# Mutating a minibinder against a 2Fe-2S ferredoxin

The target, a 2Fe-2S ferredoxin: MEKPKHHIFVSASFRLTGKQKGFCQGKDAAEIVQMIAEEIDNQGVSDEIMVSTTGCLNLCDQGPIVIVYPENVWYGGVTSEDAEDIVSAVLGGTVVERLVIT

The starting 80-residue minibinder: GPPRMPLSEAELRSLLSYPSVREARDRAVAIDVIRDDRFAYVMFDFPDGSYAELLVRLEPDGSVRIVGVGENDPNFEFDQ

Predicted starting complex, target first:
Amino acid sequence: MEKPKHHIFVSASFRLTGKQKGFCQGKDAAEIVQMIAEEIDNQGVSDEIMVSTTGCLNLCDQGPIVIVYPENVWYGGVTSEDAEDIVSAVLGGTVVERLVIT
Amino acid sequence: GPPRMPLSEAELRSLLSYPSVREARDRAVAIDVIRDDRFAYVMFDFPDGSYAELLVRLEPDGSVRIVGVGENDPNFEFDQ
Repeated sequence: MEKPKHHIFVSASFRLTGKQKGFCQGKDAAEIVQMIAEEIDNQGVSDEIMVSTTGCLNLCDQGPIVIVYPENVWYGGVTSEDAEDIVSAVLGGTVVERLVIT
Repeated sequence: GPPRMPLSEAELRSLLSYPSVREARDRAVAIDVIRDDRFAYVMFDFPDGSYAELLVRLEPDGSVRIVGVGENDPNFEFDQ
């Protein structure tokens, strides 16, 4: 497989060690990854865009987190319903403004 | 100017403490880094057209932790 033009990371980590500093649930991340991967396949761009999960980002208050490289775009509060918009934005060279975190 | 290698000496030492990262560095024909204050994305291009990628968390004390990976060589894998 050739190098993809874009890599989408999805936060999949649970809260580390008990309840302090809350973090995104892994269940939500799995659904988000699945829907992003399905949309990549639906649009026929699996040779251009890769999606994978991350470990803990220590950004629990803003999760679920999705990151796009090389664009360095960070999204928070993501659900699986956002997958089409995220993939379309990558292909269109734009961002899903409602989701952007800073 | 051209992209810098924006890792401090401590961050680089911590990252290169992983044997698999040293292997990727030694094999790479190009290395690109995109970072902010808390995270760095590192892309290694290999001579055969394959690649490896890291997403690392940058700690205030200069240490790093690998939190995401990507690779397309079944004989290469980052340690985490």

The binder lays a four-stranded sheet against the target. The site includes a largely hydrophobic surface formed by target F9, L57, L59, Y69 and W74, a stretch of backbone from S52 to G55, and the N-terminal region around K3 and H7. All structures and binding effects here are model predictions, not laboratory measurements.

Each candidate carries binder mutations and is compared with the working design, the best sequence so far.

## Y41Q and N72M

Problem: What happens when a ring gives way to an amide, and an amide to methionine?

Solution: Y41Q with N72M is computed to be strongly unfavorable. Binder Y41 originally rests against target F9 and Y69, while N72 hydrogen-bonds to the backbone of target M1. The candidate cannot be placed reliably, perhaps because glutamine covers that aromatic patch poorly, though either mutation could be responsible.

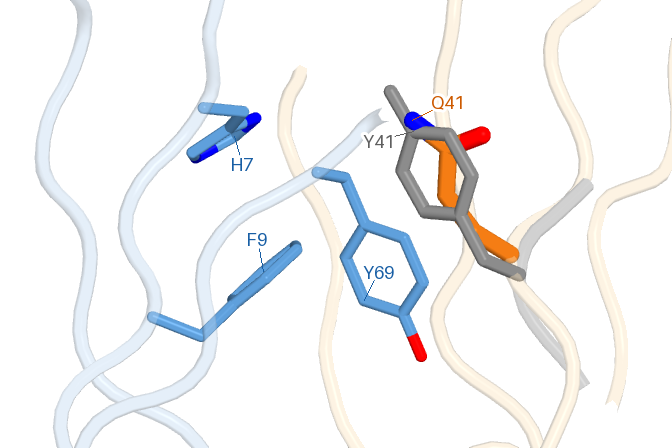
Y41Q beside target H7, F9 and Y69, with the old side chain gray, the new one orange and target residues blue. In every panel, a dashed line is a polar contact in that particular model; the discussion ignores those that don't recur across predictions.

## L55K and R57F

Problem: Can the third strand gain a charge at one position and lose one at another?

Solution: L55K with R57F is computed to be strongly unfavorable, leaving no dependable binding mode. In the working design, L55 meets target F9 and Y69, and R57 bonds to the backbone of target C56. Burying lysine's charge against those rings is a plausible cost.

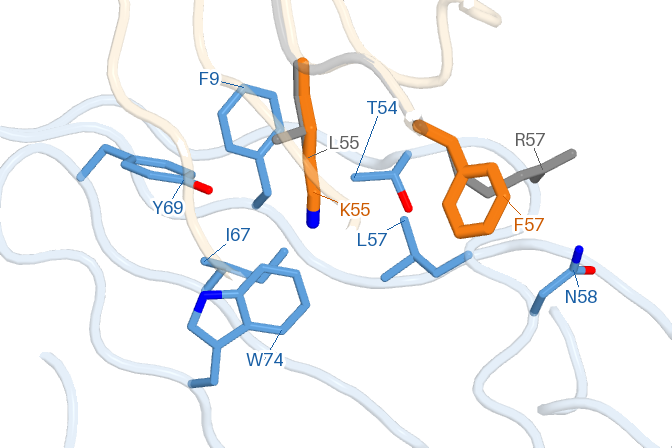
L55K and R57F laid onto the earlier pose, near target F9, L57, N58 and Y69.

## Y51F and L55I

Problem: How do two conservative replacements fare?

Solution: Y51F with L55I is computed to be neutral and is not kept. Binder F51 retains target K3 and P4 and adds M50, while I55 still covers target F9 and Y69. Binder R57 loses its bond to target C56 with no evident net cost.

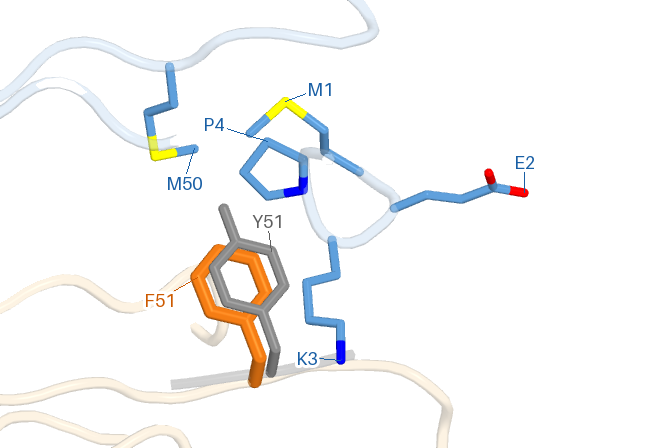
Y51F beside target K3, P4 and M50.

## R57M and G68I

Problem: What does extra hydrophobic surface do on the third and fourth strands?

Solution: Together, R57M and G68I are computed to be unfavorable. Binder M57 touches target L57 in place of C56 and N58, and I68 reaches target F9 and T54. However, the backbone hydrogen bond between binder V67 and target G55 disappears, suggesting that bulk at position 68 pries the chains apart.

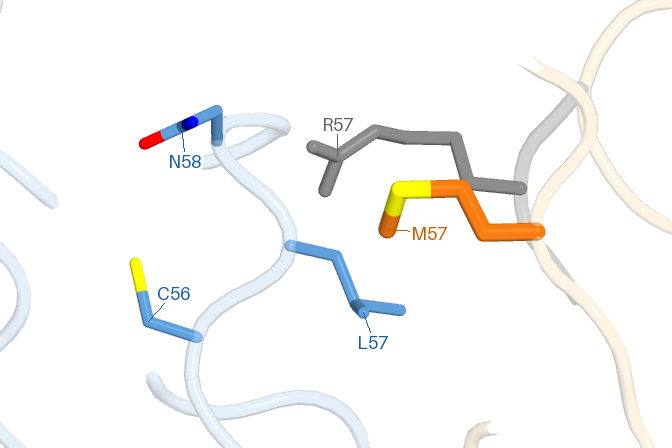
R57M beside target C56, L57 and N58.

## R38Y and R57F

Problem: Can aromatic rings stand in for two arginines?

Solution: R38Y with R57F is computed to be strongly unfavorable. Binder R38 only grazes target L59, whereas R57 engages target C56 and N58. With no trustworthy placement for the candidate, the cause remains unclear.

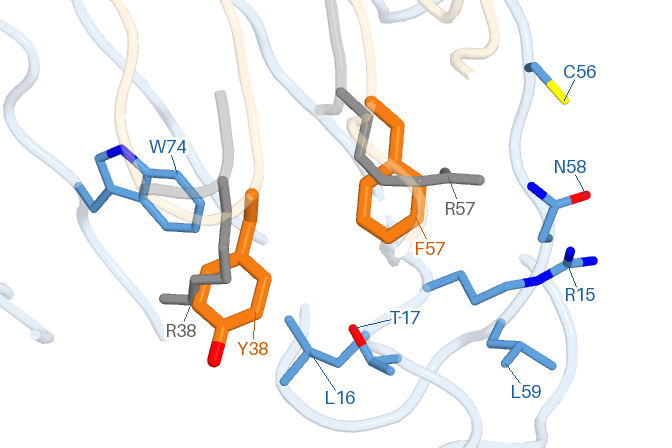
R57F and R38Y with target residues including C56, N58, L59 and W74.

## E53A and E59L

Problem: What follows from removing two negative charges?

Solution: E53A with E59L is computed to be favorable and becomes the working design. Alanine gives up binder E53's hydrogen bond to target H7, but binder Y41 now touches and bonds to that histidine. The backbone of binder V69 also gains a bond to target S52, while R57 loses its bond to target C56.

Trimming glutamate may let the sheet settle differently. Binder position 59 has no lasting contact before or after, but its contribution cannot be separated.

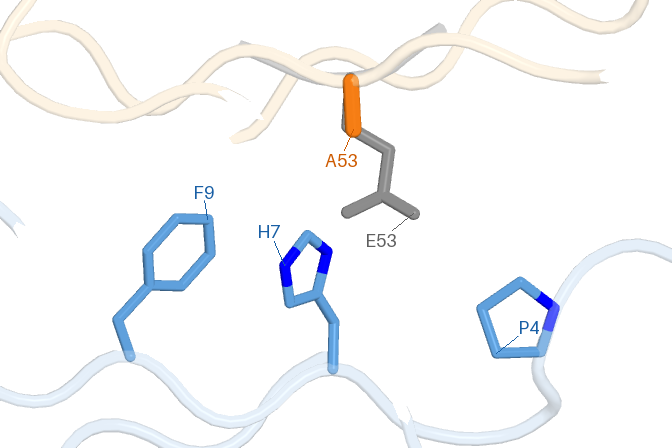
E53A beside target P4, H7 and F9.

## R38M and R57F

Problem: How does the design respond when methionine and phenylalanine replace the arginines?

Solution: R38M with R57F is computed to be neutral and is set aside. Binder M38 makes no consistent contact, and F57 merely brushes target N58, where arginine lay against target L57 and N58. R57F is therefore tolerable here, although its partner mutation and background both differ from before.

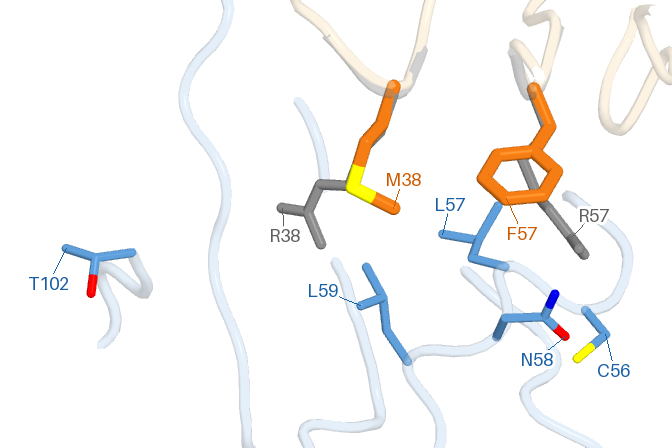
R57F and R38M near target L57, N58, L59 and T102.

## F39V and G70T

Problem: What if one interface residue shrinks while another grows?

Solution: The pairing of F39V and G70T is computed to be unfavorable. Binder F39 spans target L57, L59 and W74, but valine reaches only W74. Binder T70 adds contact with target H7 and M50 and bonds to S52, while binder V69 loses its own bond to that serine. These gains apparently fail to repay the losses.

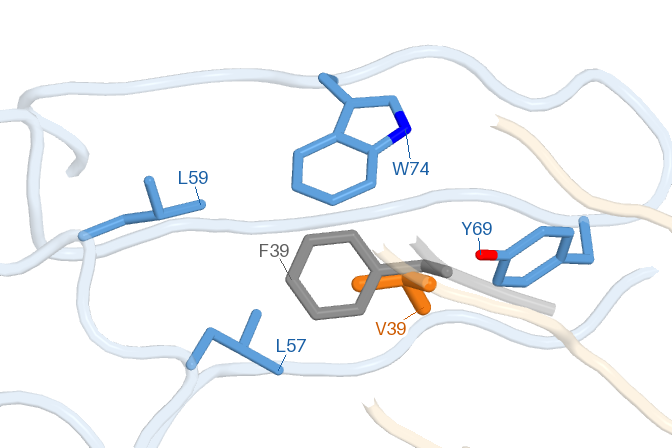
F39V beside target L57, L59, Y69 and W74.

## D32L and D36L

Problem: Can leucines take the place of two aspartates?

Solution: D32L with D36L is computed to be strongly unfavorable, and no convincing complex emerges. Binder D32 forms a salt bridge with target K3 that leucine cannot reproduce, which may explain part of the loss. Binder D36, in a loop, only skims target N72 and W74.

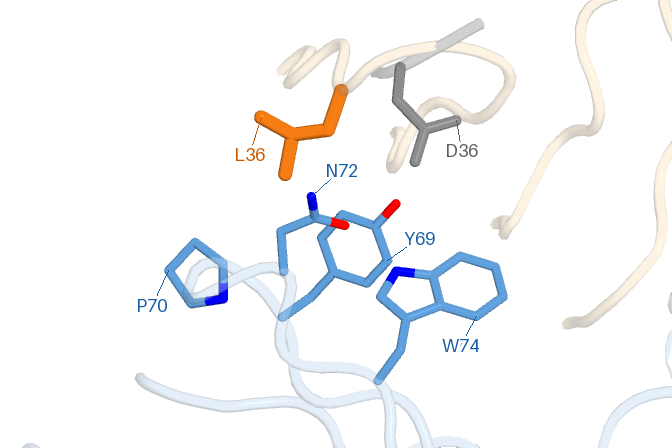
D36L beside target Y69, P70, N72 and W74.

## V67H and V69T

Problem: How do polar side chains suit the fourth strand?

Solution: V67H and V69T are jointly computed to be unfavorable. Both positions keep their backbone bonds, to target G55 and S52 respectively, and histidine adds a bond to the backbone of target C56. Binder F39, however, loses target L59. That loss, or the cost of stripping water from polar groups, may outweigh the added bonding.

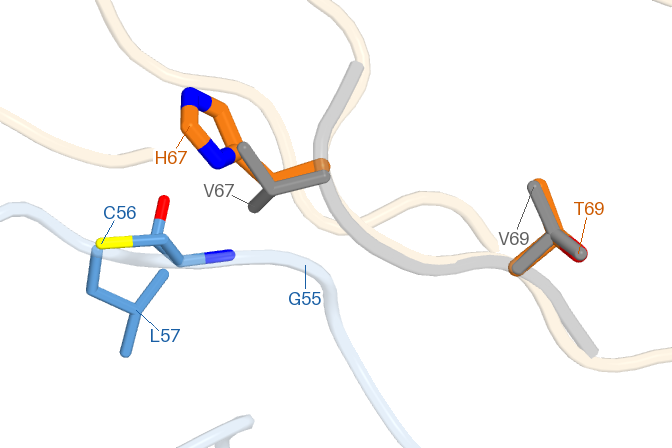
V67H and V69T with target G55, C56 and L57.

## D32Y and V67H

Problem: What does the same histidine do alongside a first-strand tyrosine?

Solution: D32Y with V67H is computed to be strongly unfavorable. Binder H67 repeats its contacts, and F39 again loses target L59. Binder Y32 also forfeits the salt bridge to target K3 and finds no stable replacement. The steeper drop than in the previous candidate suggests that this charge pair matters.

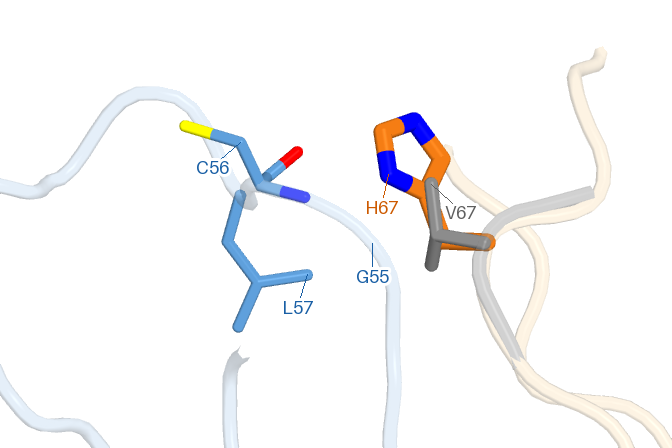
V67H beside target G55, C56 and L57.

## Y51F and A53R

Problem: What comes of removing a hydroxyl and adding a long, charged side chain nearby?

Solution: Y51F with A53R is computed to be favorable, and both mutations are carried forward. Binder F51 keeps target K3, P4 and M50 and adds E2. Binder R53 lightly touches target K3, H7 and M50, where alanine grazed only H7. Y51F was part of a neutral pair earlier, so arginine may contribute, but these modest contact changes do not settle it.

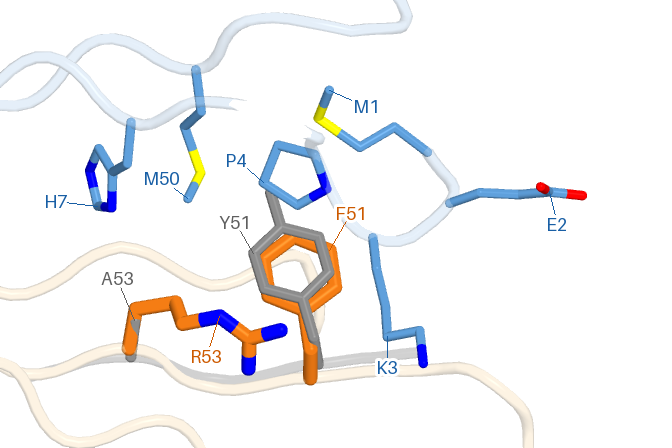
Y51F and A53R near target E2, K3, P4, H7 and M50.

## F39V and G68E

Problem: How does the smaller residue at 39 combine with glutamate at 68?

Solution: F39V with G68E is computed to be strongly unfavorable. Binder V39 holds target L57 and W74 but loses L59. Binder E68 presses against target F9, S52 and T53, and V67's backbone bond to target G55 breaks, as it did with G68I. Crowding and a partly buried charge probably compound the reduced packing.

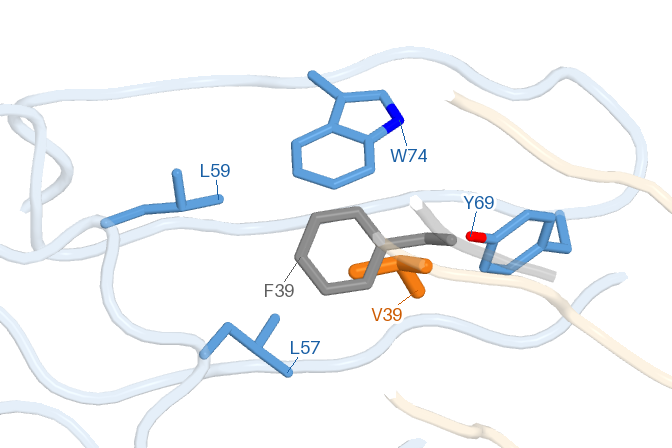
F39V with target L57, L59, Y69 and W74.

## G1S and V69A

Problem: What happens with a new first residue and a shorter side chain at 69?

Solution: G1S with V69A is computed to be neutral, so the working design stands. Binder position 1 has no persistent contact either way. Binder A69 preserves the bond to target S52, which uses the binder's backbone and so need not depend on valine.

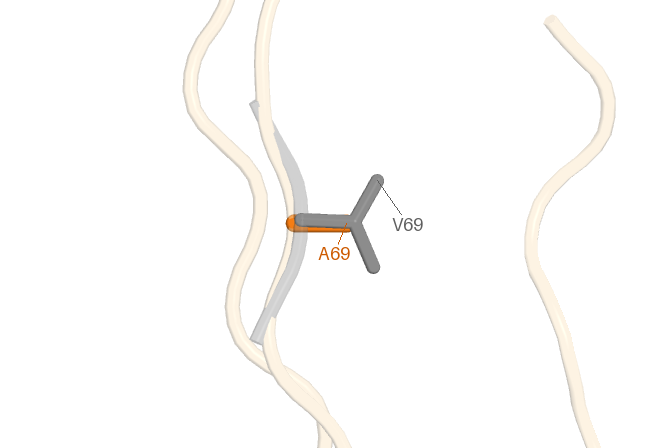
V69A, with no target residue close enough to draw.

## E71Q and F76I

Problem: What do mutations toward the binder's C-terminus contribute?

Solution: E71Q and F76I are computed to be favorable together and join the working design. Binder position 71 just brushes target M50 before and after, and loop position 76 never steadily engages the target. Binder R53 now rests against target M50, but it also does so in the preceding neutral candidate, so the contacts do not explain the gain.

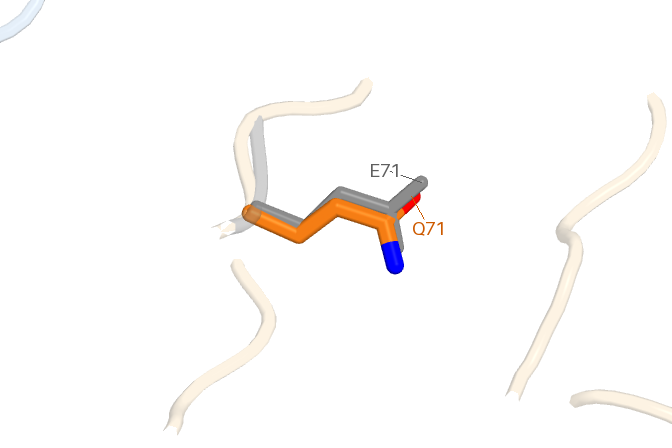
E71Q, with no target residue near enough to show.

## R53M and G68W

Problem: How do methionine and tryptophan fit near target H7 and F9?

Solution: R53M with G68W is computed to be strongly unfavorable. Unlike glycine, binder W68 spreads across target H7, F9, M50 and S52. Meanwhile, binder position 53 shifts from target M50 to P4, and binder F51 loses both. The large ring seems to gain its contacts by disturbing its neighbors.

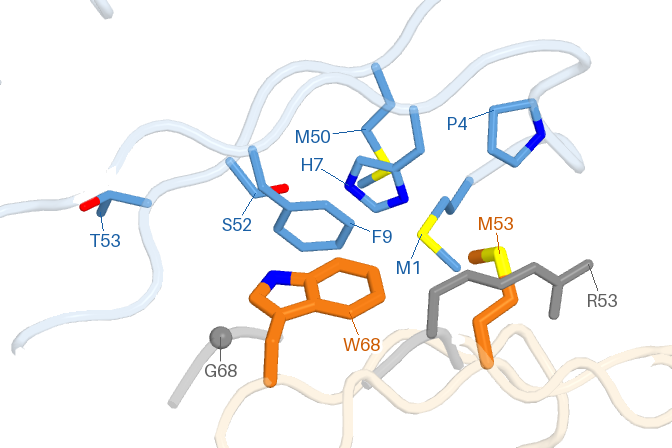
G68W and R53M near target P4, H7, F9, M50 and S52.

## What this target wants

The best design overall carries Y51F, E53R (by way of alanine), E59L, E71Q and F76I. It is computed to be far more favorable than the start, with a confidently predicted interface.

Its sequence: GPPRMPLSEAELRSLLSYPSVREARDRAVAIDVIRDDRFAYVMFDFPDGSFARLLVRLLPDGSVRIVGVGQNDPNIEFDQ

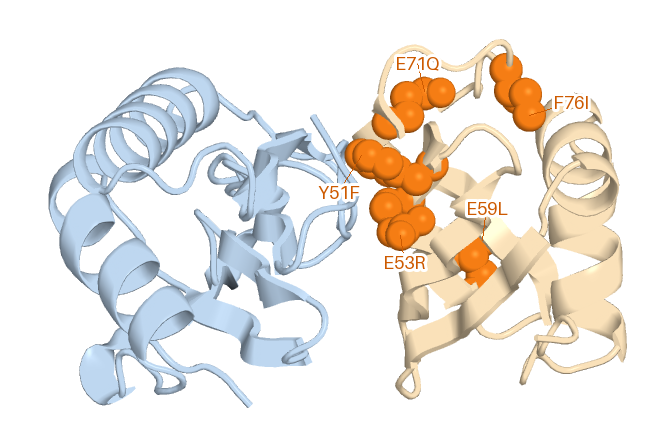
The final complex, with the target pale blue, the binder pale orange and side chains that differ from the start as orange spheres.

The predictions favor a hydrophobic center on the binder: a large ring at 39 for target L57, L59 and W74, tyrosine at 41 for target H7, F9 and Y69, and leucine or isoleucine at 55 for target F9 and Y69. Binder I34 extends this surface over target Y69 and P70.

Around it, they favor acidic binder residues at 32 and 45 near target K3, an aromatic ring at 51 against the target's N-terminus, and backbone bonds from binder 67 and 69 to target G55 and S52. Valine suits 67, valine or alanine suits 69, and the better designs carry alanine or arginine at 53.

The predictions disfavor candidates that enlarge binder G68, shrink F39, remove D32's charge or introduce Y41Q, L55K or V67H. Because the mutations come in pairs, these preferences are inferences, but new contacts repeatedly fail to help when they come at the expense of central packing or backbone bonds.